How does a binder hold a surface where greasy helical side chains lie among charged residues and loops with exposed backbone? It has to cover the nonpolar groups while finding partners for any polar groups it takes out of water. That is the problem a nanobody faces at this site on MipZ, a division plane positioning ATPase from Enterobacteriaceae.

The target sequence is: MAILAVGNGKGGVGKTTTSFNIVCELKPQRVIDIDISGGISICNNFRDDGKKLPITIPQTTEELIELLKTGDEPDSLVIVDCGGFDSQFTRIALAAADLIIAPTNETFFDLVGAREFNQTLQEISQQVGREIYGHMFFCKVPASKKHYPNMQDMVEHSTNLKLLESRVSALNEHHINQFRGLGVTELPATAYSRAGKEIRALCAEIKSLLQHQ

The starting nanobody is: QVQLVESGGGLVQPGGSLRLSCAASGFKKFNYVMNWVRQPPGKGLEWVSGITVNGGTTTYADSVEGRFTIIRDNDKKMVYLQMTSLKTEDTAVYYCAKDPYGLGLRSGDVKYLDSEGQGTQVTVSS

Predicted structure:
């Protein structure tokens, strides 16, 4: 059993689109939607009734914990789509997660968000007595740009942040299937595009990190 | 599957000592906050003590503070409860439990702790 948490700092970094694409590719046994926007649940509503993703929005801490326990089966995956880092639901998910990923870009508000995320992870680490790491990845970035020195430096000097190799470019294919409730890898027209390759690479990196834990 | 096996209980006189053990198995990593909880005869579960993953923070219920010491050995995947100055009120079945959610080391959240063992009986009587 594995729990993947998808965190969010501040700034509009395409978390909902990327989270939905990850869920569609990884096909977890349960998705827990604790982002106040409910964006992945909204996307799921457009899927055909026989193809709905197993997304639930918990209303209480007790419900959240019960949903997290349903991933106790061998080889199961639970994905938690998190909201703001100062909510109790998000902190429970971060503490329970086997892997934490968070999209980022290079704006000033992304840097503020990363600093706050690192501080939240430090607080949780101290509370439980072990180091908890957030794995940042660049999201909604130009395909041609390779260097983000401000964010790369922030992550390098942060005690509880790491940076993934995978990136998600600002490509229309990442979100054009959402009107059908589908992820980028679920249709041939987008699955083999640059966008589809990016999501598969990110998901492969996620699986690798979960297996080495 | 993760398993927690409690042992070390027994019959003791008031003022006596016991050391309880909790052996963990099936973990890839033994990286949970760990707790002892107990169930006195005819009563519900009550929290006794907690310890962080690295052992840096320990907490105790008011009724046992100063008498009980929680210890962990992560290399052996063991948690212990050293009990001294035992009282008849300490009579209970004792369970070890993991806290995978980081809810804290205090009694209010006993229902969220994962206990899977049979427990170990401690009986304090003259």
């Amino acid at each position: 059993m594995a729990i993947l948490a998808v965190g969010n700092g501040k700034g509009g970094v395409g978390k909902t689109t990327t989270s939905f694409n990850i869920v569609c590719e990884l096909k977890p046994q349960r998705v827990i939607d604790i982002d106040i926007s409910g964006g992945i649940s909204i996307c799921n509503n457009f899927r055909d009734d026989g193809k709905k993703l197993p997304i639930t929005i918990p209303q209480t801490t007790e419900e959240l914990i019960e949903l997290l326990k349903t991933g106790d089966e061998p080889d199961s995956l639970v994905i938690v789509d998190c909201g703001g880092f100062d909510s109790q639901f998000t902190r429970i998910a971060l503490a329970a997660a086997d892997l934490i990923i968070a999209p980022t870009n290079e704006t000033f508000f992304d840097l503020v968000g990363a600093r706050e995320f690192n501080q939240t992870l430090q607080e949780i680490s101290q509370q439980v007595g072990r180091e908890i790491y957030g794995h940042m990845f660049f999201c909604k970035v130009p395909a041609s740009k390779k260097h983000y020195p401000n964010m790369q430096d922030m992550v390098e000097h942060s005690t509880n942040l790491k940076l993934l190799e995978s990136r998600v470019s600002a490509l229309n294919e990442h979100h054009i299937n959402q009107f059908r409730g589908l992820g980028v890898t679920e249709l041939p027209a987008t699955a083999y595009s640059r966008a589809g390759k990016e999501i598969r690479a990110l998901c492969a990196e996620i699986k690798s990190l979960l297996q080495h834990q | 599957q993760v398993q927690l096996v409690e042992s070390g209980g027994g019959l003791v006189q008031p003022g006596g000592s016991l050391r309880l053990s909790c052996a963990a198995s099936g973990f890839k990593k033994f990286n949970y906050v760990m707790n002892w909880v107990r169930q006195p005869p005819g009563k519900g579960l009550e929290w006794v003590s907690g310890i962080t993953v690295n052992g840096g923070t320990t907490t105790y219920a008011d009724s046992v503070e100063g008498r009980f010491t929680i210890i962990r050995d992560n290399d052996k995947k063991m948690v212990y409860l050293q009990m001294t100055s035992l009282k008849t009120e300490d009579t209970a079945v004792y369970y070890c439990a993991k806290d995978p959610y980081g809810l804290g080391l205090r009694s209010g959240d006993v229902k969220y702790l994962d206990s899977e063992g049979q427990g170990t009986q401690v009986t304090v009587s003259s």

None of these binders has been made or assayed, and every structure and outcome is computed. Residues are numbered sequentially along each chain, not by an antibody scheme. Each design is built on the best so far, the incumbent, and compared with it.

What happens with glutamate in place of the binder's Val53?

The design ranks far worse. Val53 makes a backbone-to-backbone hydrogen bond with target Val128 and rests against Arg130. Glutamate might seem a natural partner for that arginine, but the model cannot place the mutant reliably. A compact, nonpolar side chain may better support the close approach of the backbones.

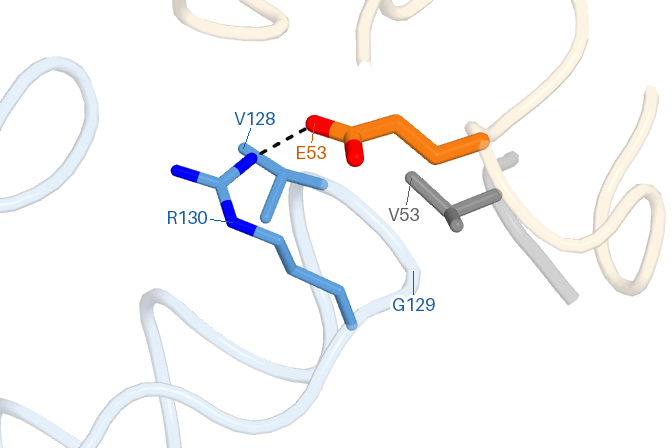
Glutamate (orange) in place of Val53 (gray), with target Val128, Gly129 and Arg130 (blue). Throughout, dashed lines are the polar contacts of just the one model drawn; only those that persist from model to model count as bonds in the text.

What about arginine in place of Lys28, in the nanobody's first binding loop?

Predicted binding is improved, and this design becomes the incumbent. Lysine only grazes target Gln211 and Gln213, whereas arginine lies against Gln213 and hydrogen-bonds to its backbone, plausibly thanks to its longer reach and extra donors. Binder Tyr101 also shifts, leaving target Ile65, Leu68 and Lys69 for Arg91, Ala95 and Ile124.

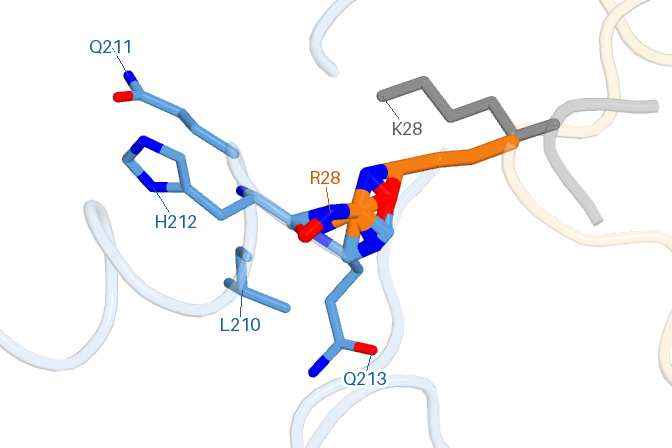
Arginine in place of Lys28, with target Leu210 through Gln213.

How does aspartate in place of Arg28 fare alongside glutamine in place of Thr52?

By the model, this design is much less likely to bind. Gln52 keeps threonine's contact with target Val128 and adds hydrogen bonds to the backbones of Gln126 and Gln127. However, the short, acidic Asp28 loses target Gln213, as does binder Lys29. That loss may outweigh the new bonds, though either mutation could be responsible.

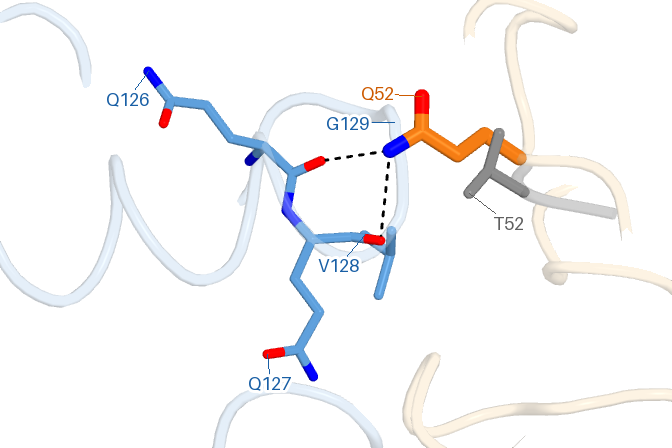
Glutamine in place of Thr52, with target Gln126 through Gly129.

What does glutamine do in place of the binder's Asp114?

Predicted binding is reduced. Both side chains touch target Lys69, while binder Arg106 loses its contact with target Gln127. Removing a negative charge beside a lysine may cost some attraction here, but the contacts do not settle the cause.

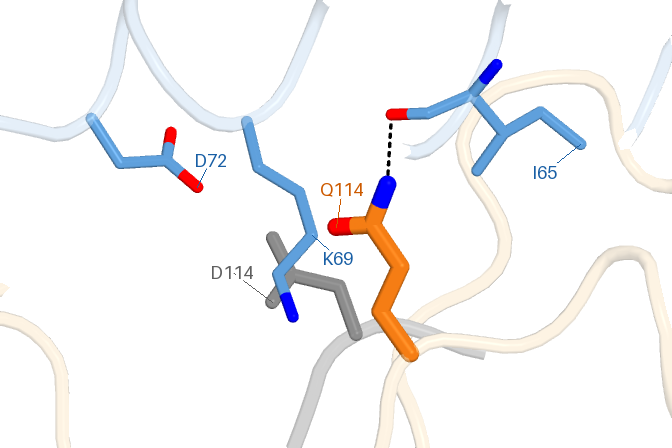
Glutamine in place of Asp114, with target Ile65, Lys69 and Asp72.

And arginine in place of Lys111 with phenylalanine in place of Tyr112, both in the long third binding loop?

The pair ranks worse. Arg111 turns a simple contact with target Glu62 into a salt bridge, and Phe112 keeps target Thr61 and Ile65 while adding Glu62. Meanwhile, binder Tyr101 slides from target Arg91, Ala95 and Ile124 toward Ile65 and Leu68. This rearrangement may offset the local gains, and it cannot be assigned to either mutation alone.

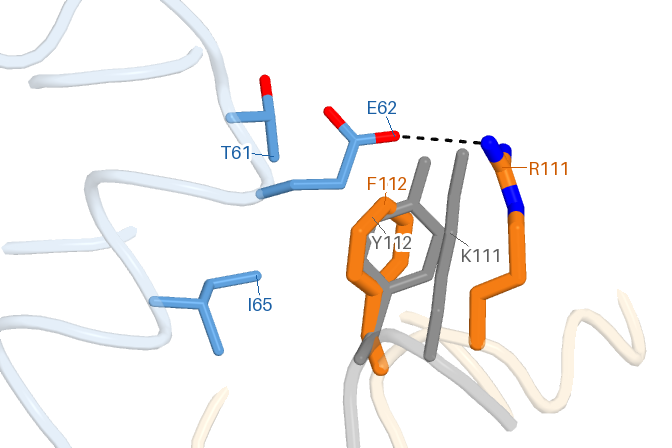
Arginine in place of Lys111 and phenylalanine in place of Tyr112, with target Thr61, Glu62 and Ile65.

What follows from aspartate in place of the binder's Tyr101?

Predicted binding is sharply reduced. Tyrosine nestles among target Arg91, Ile92, Ala95 and Ile124 and hydrogen-bonds with Gln127. Aspartate retains only Ile92 and the backbone hydrogen bond to Gln127, and binder Leu103, Lys111 and Tyr112 lose contacts too. A small, charged group probably suits this largely nonpolar patch poorly.

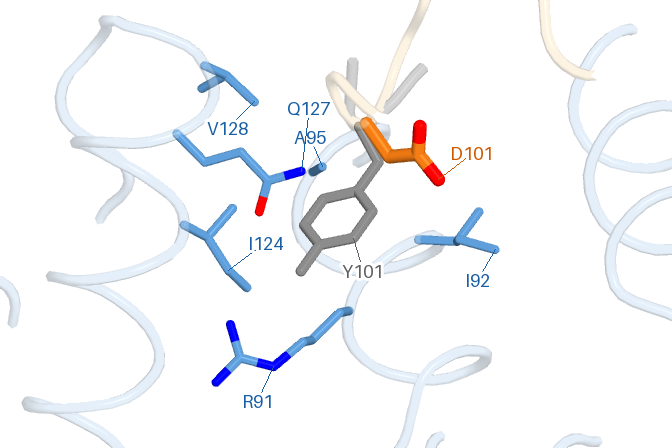
Aspartate in place of Tyr101, with target Arg91, Ile92, Ala95, Ile124 and Gln127.

How does the binder respond to glycine in place of Thr52?

It ranks far worse. Threonine sits against target Val128, and with glycine the model finds no dependable arrangement of the complex. Glycine removes that side chain and adds flexibility, which may unsettle the neighbouring backbone bonds made by binder Val53 and Asn54.

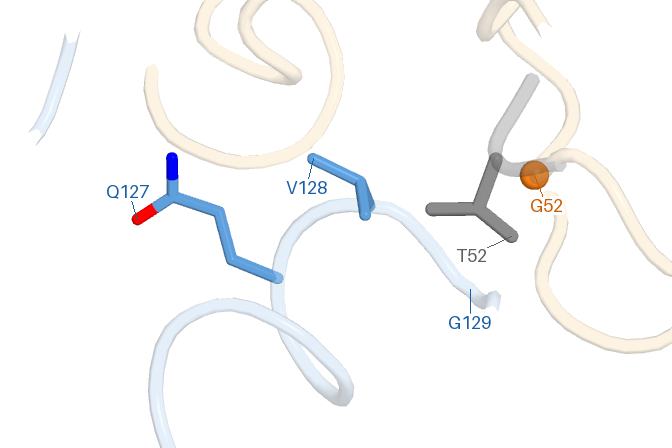
Glycine in place of Thr52, with target Gln127, Val128 and Gly129.

What of proline in place of Val53, together with arginine in place of Tyr101?

The model makes this design far less likely to bind. Its placement is too uncertain to read contacts from. Proline lacks the backbone NH that could pair with target Val128, and arginine brings a charge to where tyrosine lies against target Ile92 and Ala95. Either could be disruptive.

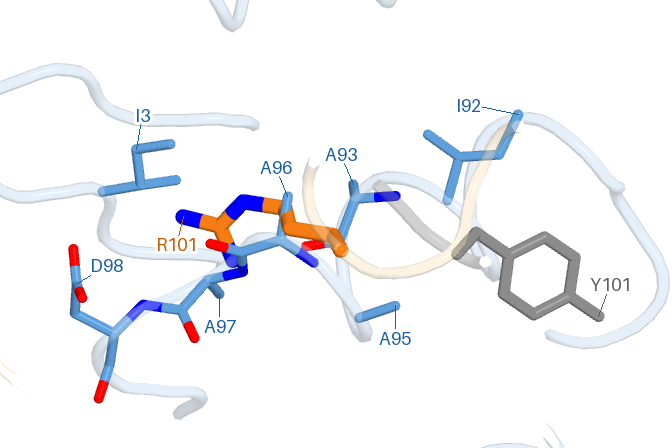
Arginine in place of Tyr101, laid onto the incumbent's pose, with target Ile92, Ala95, Ala96 and Asp98.

What is the effect of tyrosine in place of the binder's Asn31?

Predicted binding is reduced. Both residues lean on target Arg130, but the backbone hydrogen bond to that arginine disappears. The bulky ring may push the loop out of bonding position.

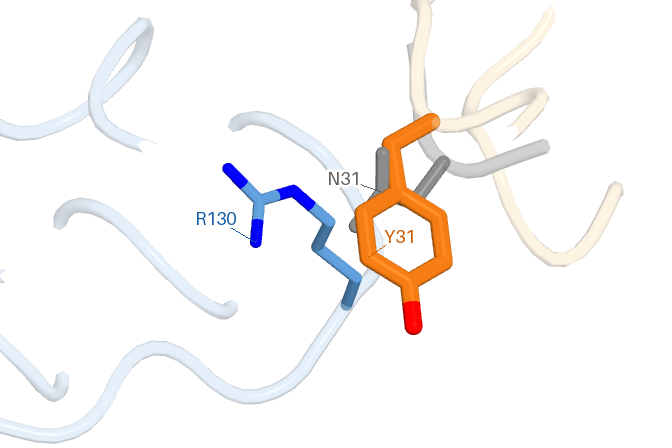
Tyrosine in place of Asn31, with target Arg130.

How does phenylalanine in place of Tyr101 compare?

It ranks worse. Without the hydroxyl, the ring keeps target Ile92 but moves to Ile65, Leu68 and Ala96, and the hydrogen bonds with Gln127 vanish. Binder Tyr112 also loses target Thr61. This suggests that the position benefits from a polar tip as well as an aromatic ring.

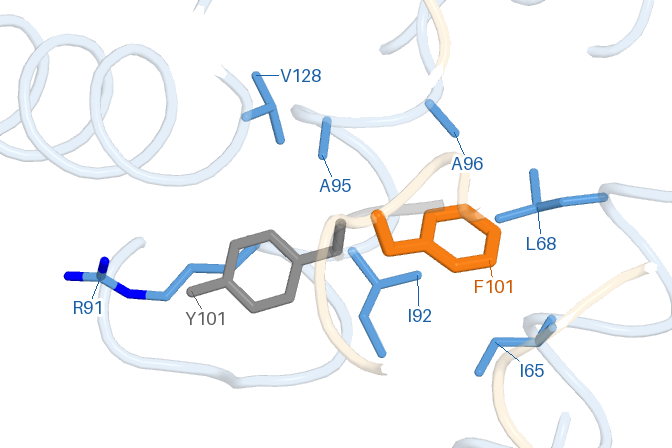
Phenylalanine in place of Tyr101, with target Ile65, Leu68, Arg91, Ile92 and Ala96.

What comes of threonine in place of Arg28 plus glutamine in place of Leu113?

The design is less likely to bind, by the model. Thr28 gives up arginine's hold on target Gln213, and Gln113 loses leucine's faint contact with target Lys69. The loss at 28 echoes the aspartate design and seems the likelier cause, although neither design isolates it.

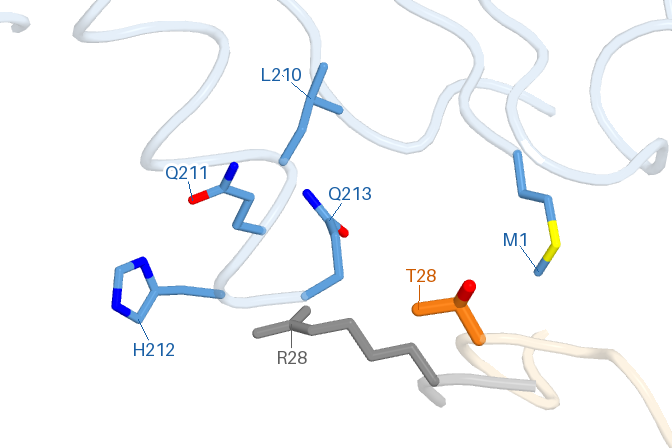
Threonine in place of Arg28, with target Met1 and Leu210 through Gln213.

What if the binder has lysine in place of Gly56 and glycine in place of Arg106?

Predicted binding is reduced. Position 56 makes no lasting contact either way, while Gly106 loses arginine's contact with target Gln127. Binder Tyr101 also trades target Arg91, Ala95 and Ile124 for Ala96. A looser third loop is one possible reason, but the lysine may contribute.

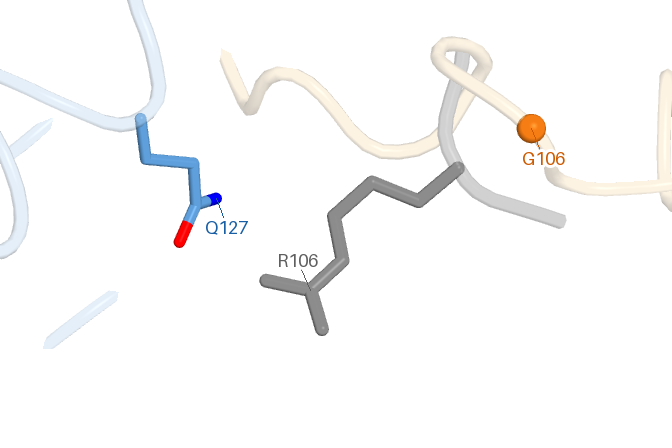
Glycine in place of Arg106, with target Gln127.

How about phenylalanine in place of Leu103 and leucine in place of Arg106?

This combination ranks worse. The new residues keep the old target partners, Ile92 and Gln127 respectively. Binder Arg28 gains a hydrogen bond to the backbone of target Met1, and binder Tyr101 loses target Ala95. These mixed changes do not clearly explain the result.

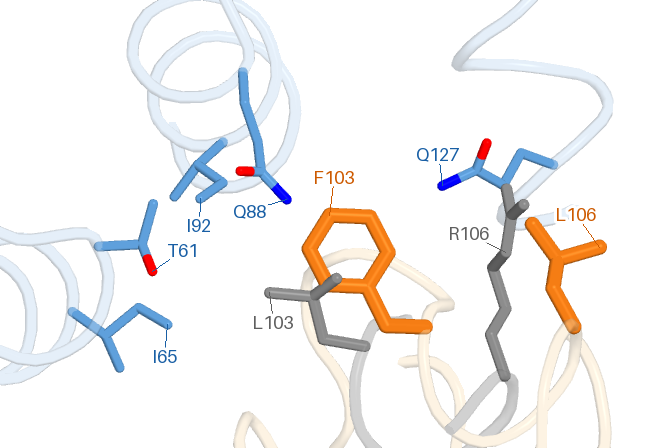
Phenylalanine in place of Leu103 and leucine in place of Arg106, with target Gln88, Ile92 and Gln127.

What happens with asparagine in place of Tyr32 and tyrosine in place of Arg106?

By the model, the design is more likely to bind, and both mutations join Arg28 in the incumbent. Tyr106 keeps the contact with target Gln127 and adds a hydrogen bond to its backbone, a plausible source of the gain. Position 32 has no persistent target contact before or after, but an indirect contribution cannot be excluded.

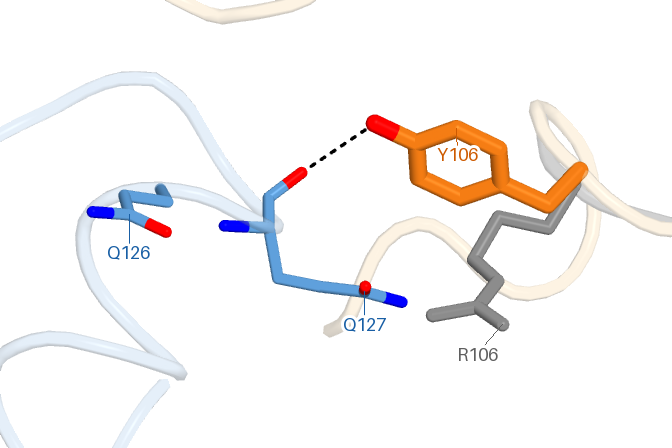
Tyrosine in place of Arg106, with target Gln126 and Gln127.

What does glutamine in place of Asp114 do on this incumbent?

Predicted binding is improved, and the mutation is kept. Aspartate here forms a salt bridge with target Lys69. Glutamine still touches that lysine and also reaches target Ile65, donating a hydrogen bond to its backbone, while binder Glu116 takes over the salt bridge. Elsewhere, binder Gln1 meets target Pro74, and binder Arg28 bonds to the backbone of target Leu210. The same mutation ranks worse without Asn32 and Tyr106, so its value seems to depend on whether the surroundings permit these new contacts.

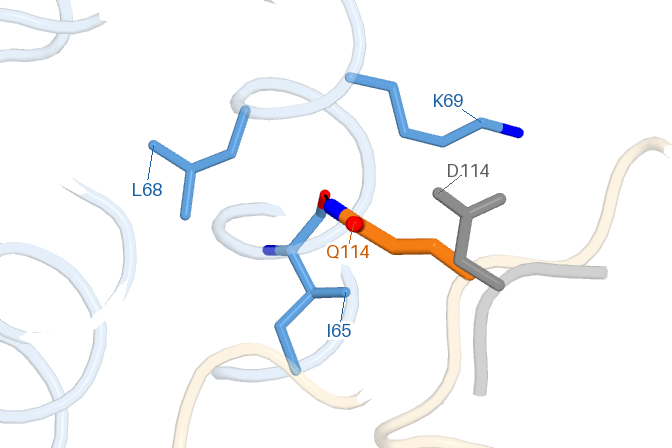
Glutamine in place of Asp114, with target Ile65, Leu68 and Lys69.

Which design is best overall?

The one carrying Arg28, Asn32, Tyr106 and Gln114 ranks far better than the start, and its interface is predicted with confidence.

Its sequence is: QVQLVESGGGLVQPGGSLRLSCAASGFRKFNNVMNWVRQPPGKGLEWVSGITVNGGTTTYADSVEGRFTIIRDNDKKMVYLQMTSLKTEDTAVYYCAKDPYGLGLYSGDVKYLQSEGQGTQVTVSS

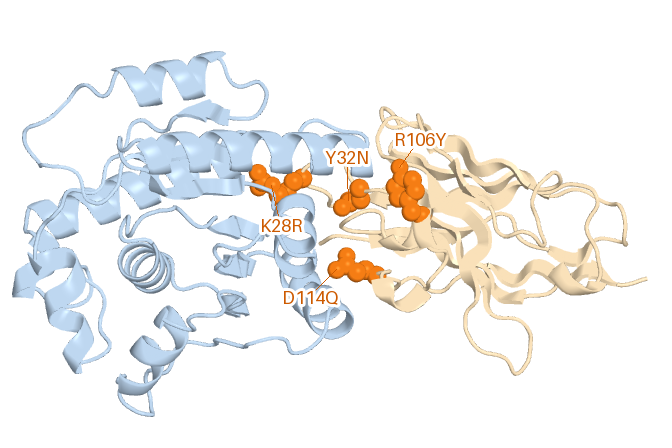
The final complex, with the target pale blue, the binder pale orange and the side chains that differ from the start as orange spheres.

What does this target want from a binder?

The predictions favor a close fit along target Gln127 to Arg130, with Thr52 against Val128 and hydrogen bonds from binder Asn31, Val53, Asn54 and Tyr106. At the patch around target Ile92, they favor tyrosine at binder position 101, offering both ring and hydroxyl, with Leu103 alongside. Arginine at binder position 28 suits the target's chain ends and, in the final model, pairs with target Asp98. Glutamine at 114 is favored in the setting where it reaches target Ile65 and binder Glu116 pairs with target Lys69.

The predictions disfavor acidic residues at binder positions 53 and 101, glycine at 52, a bulky ring at 31 and, less certainly, short side chains at 28. An added hydrogen bond or salt bridge is best judged together with what moves elsewhere in the interface.